Redesigning a nanobody against Leptolyngbya gamma-glutamylcyclotransferase

An arginine on a helix of Leptolyngbya gamma-glutamylcyclotransferase marks this site, with side chains from all three CDR loops of the starting nanobody gathered around it. However plausible they look, the structures and binding effects described here are computed, and none has been measured.

The target sequence is: MVIRVFVYGSLKPGEVNYKRYCQGRVTSEEEAIARGDLYDFPHLGYPAMTGGSSLVYGYVLSFDDPTLLQSLDWLEEYDPHRPVEENEYYREIIEVEGCDRQPLGQAWCYLMHPDKILTLRGVQVASGKWASRQAFFPDAV

The starting nanobody is: QVQLQESGGGLVQPGGSLRLSCAASGSDFSRYDMGWYRQPPGKQREWVATITFGGLINYADSVKGRFAISRDNAKNTVYLQMNDLKPEDTAVYYCNAVRKAVQSWGQGTQVTVSS

Folding the sequences together gives this model.
Amino acid sequence: MVIRVFVYGSLKPGEVNYKRYCQGRVTSEEEAIARGDLYDFPHLGYPAMTGGSSLVYGYVLSFDDPTLLQSLDWLEEYDPHRPVEENEYYREIIEVEGCDRQPLGQAWCYLMHPDKILTLRGVQVASGKWASRQAFFPDAV
Amino acid sequence: QVQLQESGGGLVQPGGSLRLSCAASGSDFSRYDMGWYRQPPGKQREWVATITFGGLINYADSVKGRFAISRDNAKNTVYLQMNDLKPEDTAVYYCNAVRKAVQSWGQGTQVTVSS
């Protein structure tokens, strides 16, 4: 069974959580676009996505191991047995597109409820592209 | 917020071993992903090893089979066992803690591998 997750923040290739959670465990990664609105939290150092009409740029990560999805749920502090408003992020299946705007099918996506965006003072990222401001270090040689 | 303090560095001959420790305080250690980085003389800081709060472990290729990362949540401590040390392992070693992509760093401990 192939599990697909659209990532737009710290789990993207080249970001801090990819190396710790995804590297060596995903079977493919593809640049992708999803419909939604992207927010940054400058004081927190990570982004969030909501539903919306804008474009959010990221990757679809594919993998076979369901324990990786469980690890990502724990990273995002999502518990499927709690109401959505009690989770910082929740996940839903969304439609994704390739960079050529052709359909890529469906993927899981971690979303934040709009009320939490407001509470956490999110700043909309009009470009739909987020990158960490923290230093990223290469592998030891 | 978490505060980190490394220890266990020193001078060792090639082929020798050292065990680094990193003590964490000030926050719930069990929710942090922990890691070790190093900065060789004149070079950028580089990633060495990570262990997630769920126990997933990854190593840089250059240290696989020689280094082992572990954690003890009861002691709020992460370890780096370094075996078969080589001169190129000489560096300041830094402890790193990450929660929700936000990084915290220790002050570093010097490891010198020399004859």

Numbering runs sequentially along each chain, without an antibody scheme. The arginine is target R20, and beside it lies Y21. Binder CDR1 and CDR3 also reach an acidic patch around target E77, while the framework lies along the target's C-terminal tail, F137 to V141.

Round 1 tries T52K in CDR2, and its predicted effect is to weaken binding greatly. The threonine rests against target R20 and Y21, whereas the lysine variant cannot be placed reliably. A long, positive side chain probably fits poorly so close to the arginine.

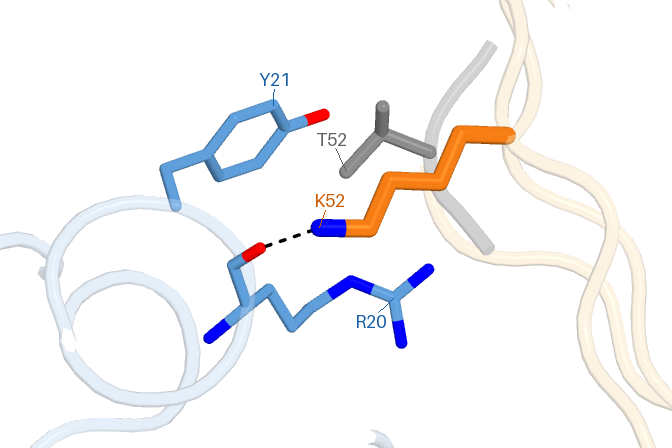
T52K beside target R20 and Y21, with the old side chain in gray, the new one in orange and target residues in blue. Throughout, dashed lines are the polar contacts of just the one model drawn; the description keeps to bonds found in a majority of the models.

In round 2's R31K variant, the modelled interaction is much weaker. Binder R31, in CDR1, forms a salt bridge with target E77, and with lysine no convincing complex emerges. Since the charge is conserved, arginine's reach or hydrogen-bonding geometry may be what matters in this design.

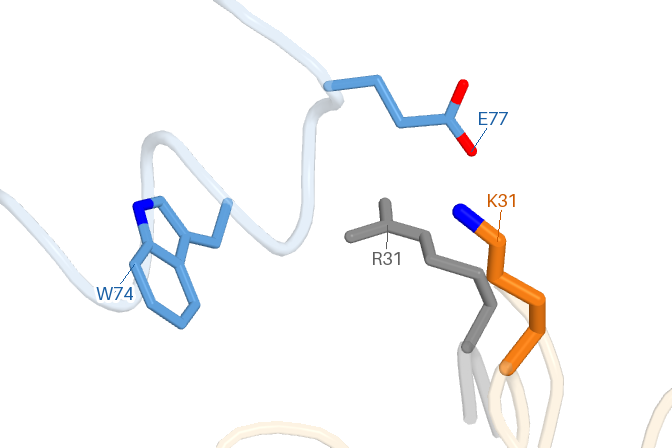
R31K with target W74 and E77.

The outcome of F53K in round 3 is a predicted gain in binding, and it becomes the running best. This CDR2 position leans on target W74 both before and after. Elsewhere, binder K100 gains a backbone hydrogen bond to target N17 and loses its salt bridge to E77. Lysine plausibly suits an indole near acidic residues, offering a hydrocarbon stem and a positive tip.

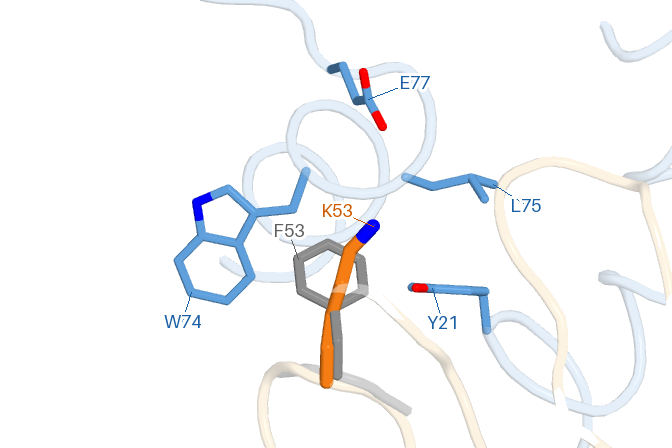
F53K among target Y21, W74, L75 and E77.

When A101H is applied in round 4, binding is expected to weaken sharply. The CDR3 alanine only grazes target S10, V16, N17, G45, Y46 and Q134, and the histidine variant has no dependable placement. Those light contacts suggest a recess too tight for a ring.

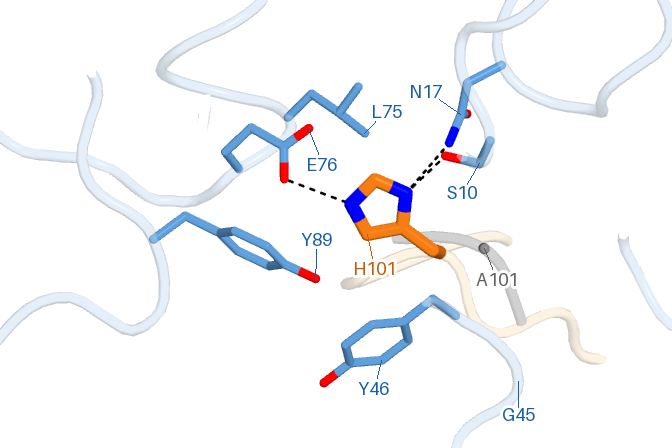
A101H with surrounding target residues, including S10, N17, G45 and Y46.

Round 5's mutation, T50Q, is computed to be strongly affinity-reducing. Binder T50 sits against target R20 from CDR2, and glutamine leaves the binding mode uncertain. The likely problem is added length where a short side chain already meets the arginine.

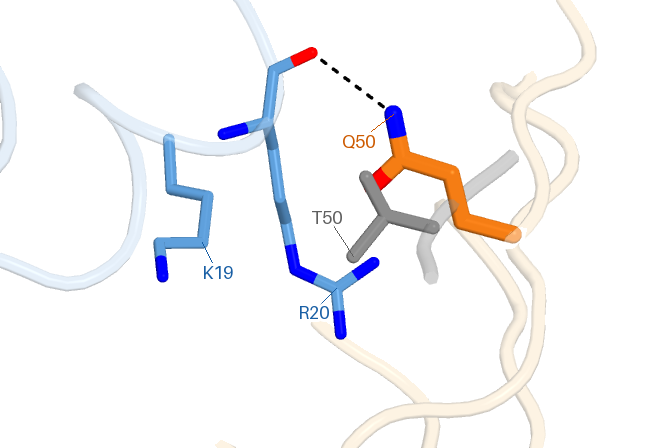
T50Q next to target K19 and R20.

What Y32L does to predicted binding in round 6 is leave it about as is. Neither tyrosine nor leucine at this CDR1 position keeps a contact with the target, and the running best still carries F53K alone.

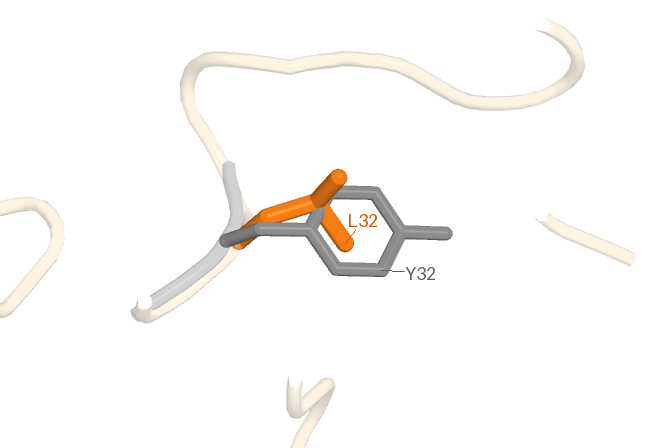
Y32L, with no target residue near enough to draw.

In the K100V variant of round 7, the computed interaction is greatly weakened. This CDR3 lysine lies against target Y46 and E77, forms a salt bridge with E88 and hydrogen-bonds through its backbone to N17. Valine yields no trustworthy complex, presumably because it has neither the reach nor the charge for the acidic patch.

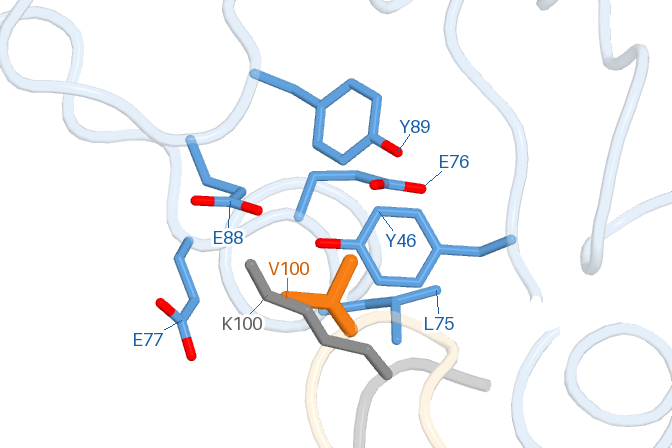
K100V with target residues including Y46, E76, E77 and E88.

Round 8 brings V98A+Q103E in CDR3, and the outcome is a gain in predicted binding. Shortening binder V98 nearly removes its contact with target R20. Position 103 gives up packing on target V16 and Q134, along with a hydrogen bond to Q134, and forms a salt bridge with R20. Alanine may make room for that pairing, but neither mutation is tested alone. Both enter the running best.

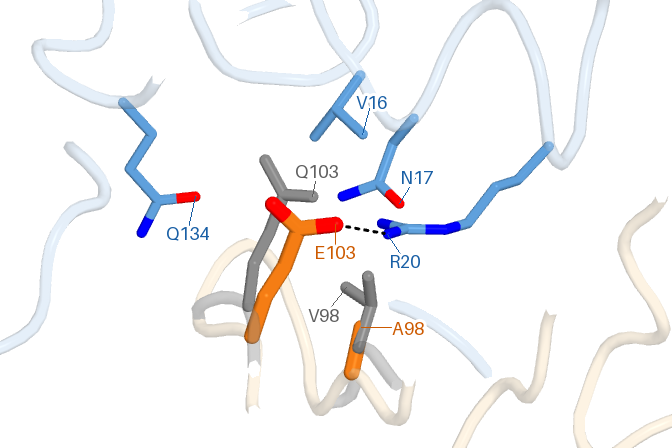
V98A+Q103E with target V16, N17, R20 and Q134.

With N58K applied in round 9, the hold on the target is expected to weaken severely. The CDR2 asparagine hydrogen-bonds to target R25 and to the backbone of K19 and R20, while the lysine variant finds no reliable position. Lysine's side chain cannot accept a hydrogen bond and adds charge to a basic stretch, and either could account for the loss.

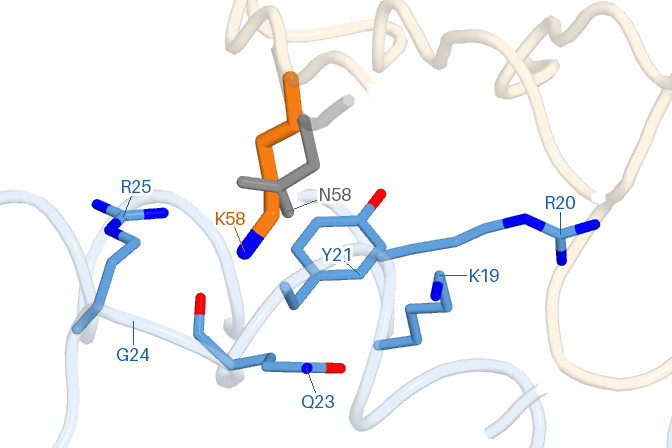
N58K with target residues including K19, R20 and R25.

Round 10 returns to Y32L, which now comes out as affinity-enhancing in the prediction and is carried forward. Neither residue has a lasting contact with the target, so the contacts do not explain the gain. The background has acquired V98A+Q103E since round 6, which leaves an indirect effect on loop shape as a possibility.

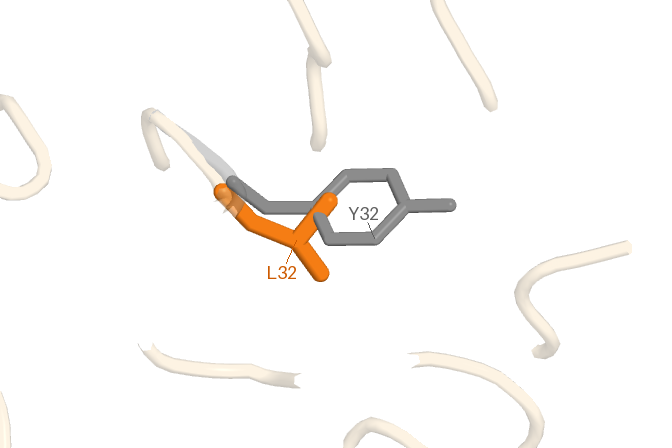
Y32L, with no target residue within drawing distance.

In round 11, V102R leaves modelled binding essentially as it is. The CDR3 valine touches target Y46, whereas arginine hydrogen-bonds to the backbone of target H43, and binder E103 picks up contact with target Q134. The exchange appears to be even, and valine stays.

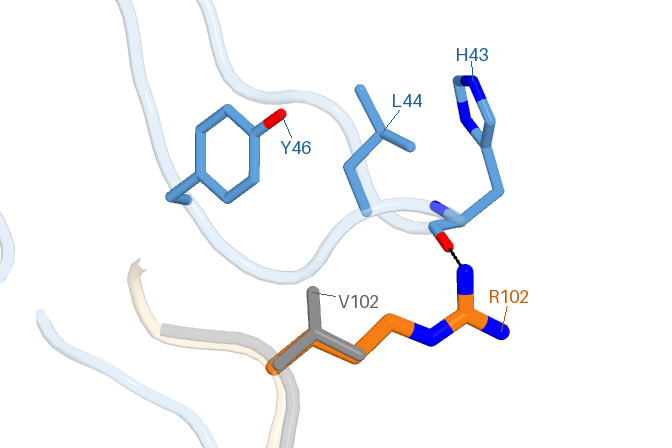
V102R near target H43, L44 and Y46.

In round 12's A101N variant, the predicted interaction is far weaker. Where alanine only brushes the target, asparagine presses on S10 and Y46 and hydrogen-bonds to the G45 backbone. However, binder Q44 and E46 lose target P138, and E46 also loses A140. Taken with the histidine result, this suggests that extra bulk here disturbs the seating of the whole nanobody.

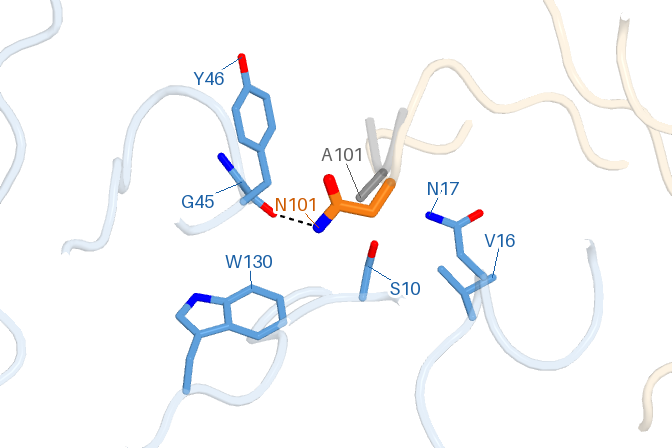
A101N with target residues including S10, G45 and Y46.

The outcome of R99I in round 13 is no real change in computed binding. CDR3 loses a salt bridge to target E77 and isoleucine makes no persistent contact, but the backbone of binder A101 gains a hydrogen bond to target Q134. The bridge may be worth little, or its loss may be offset. The running best keeps R99.

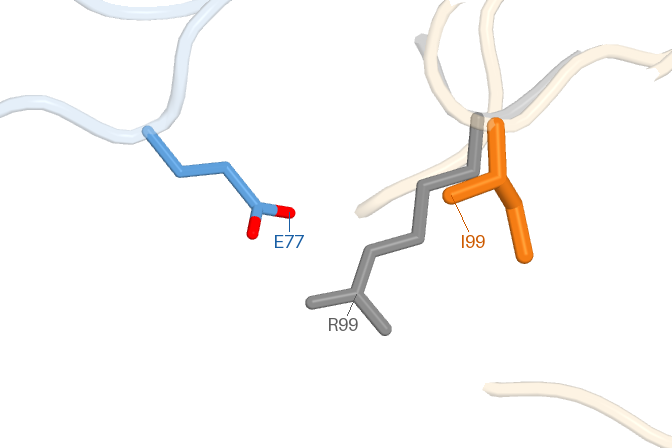
R99I and target E77.

When T52L+E103M is applied in round 14, predicted binding falls steeply. Leucine keeps contact with target Y21 but not R20. Methionine trades the R20 salt bridge for packing on target V16 and F136 and a backbone hydrogen bond to Q134. Binder D33 also leaves R20, and binder E46 leaves target P138 and A140. The general retreat from R20 is a likely cause, though the two mutations cannot be separated.

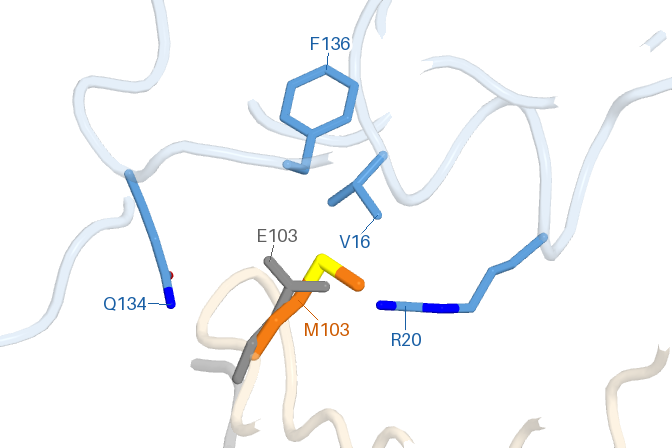
E103M with target V16, R20, Q134 and F136.

Round 15 tries N58K on the updated running best, and it is again predicted to be strongly affinity-reducing. This time lysine can be placed, lying against target Q23 and hydrogen-bonding to the K19 and Q23 backbone, but asparagine's bonds to R20 and R25 are gone. Binder Y37 loses target F137, and binder Q44 and E46 lose P138. The longer side chain seems to fit only at the expense of the tail contacts.

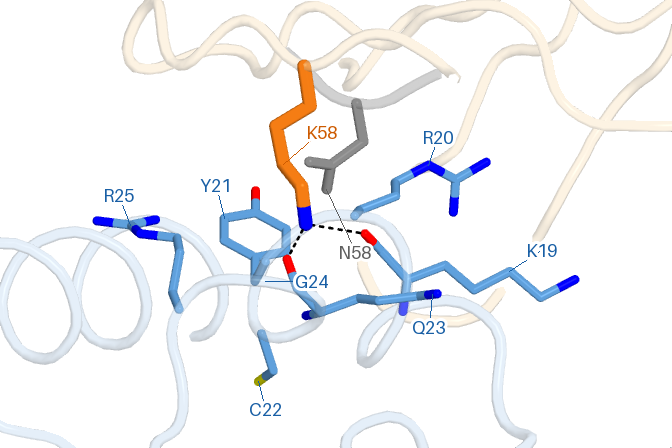
N58K with target residues including K19, R20, Q23 and R25.

What R99L does in round 16 is leave expected binding about the same, so it is not kept. The salt bridge to target E77 disappears and leucine makes no stable contact in its place. As with isoleucine, this suggests the bridge is dispensable.

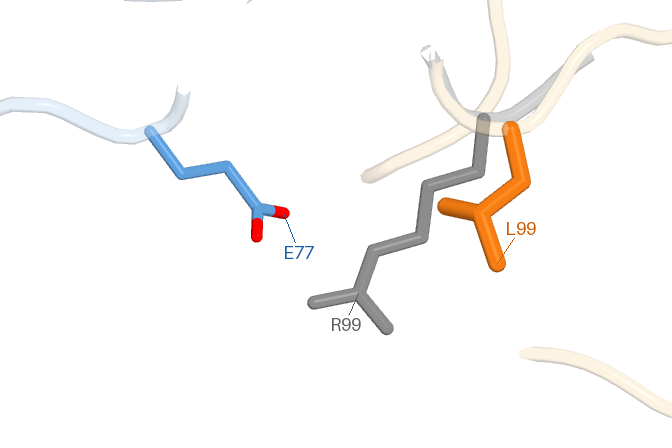
R99L and target E77.

The overall best is the round 10 design, Y32L+F53K+V98A+Q103E, which has a confidently modelled interface and is predicted to bind far better than the start.

Its sequence is: QVQLQESGGGLVQPGGSLRLSCAASGSDFSRLDMGWYRQPPGKQREWVATITKGGLINYADSVKGRFAISRDNAKNTVYLQMNDLKPEDTAVYYCNAARKAVESWGQGTQVTVSS

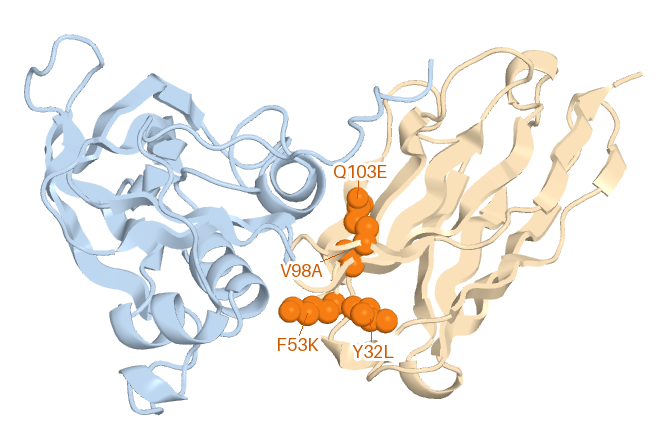
The whole final complex, with the target in pale blue, the binder in pale orange and side chains changed from the start as orange spheres.

The predictions favor a binder that closely surrounds target R20, with short threonines at 50 and 52, D33 alongside, a hydrogen bond from N96, and glutamate at 103 paired with alanine at 98. They favor asparagine at binder 58 for target R25 and the helix backbone. Lysine suits binder 53, against target W74, and binder 100, reaching target E88. Arginine is preferred to lysine at binder 31, although its salt bridge is absent from the final model, and leucine at 32 helps only in the later background. Binder 99 and 102 tolerate the mutations tried.

The framework should stay against the target's tail, with binder Y37, R45 and W105 on target F137, binder Q44 and E46 on P138, and the backbone of binder W47 bonded to P138 and A140. The predictions argue against lysine at binder 52 or 58 beside the basic helix, a longer side chain at 50, a short nonpolar one at 100, and added bulk at 101. New local contacts do not appear to pay when they come with a looser hold on R20 or the tail.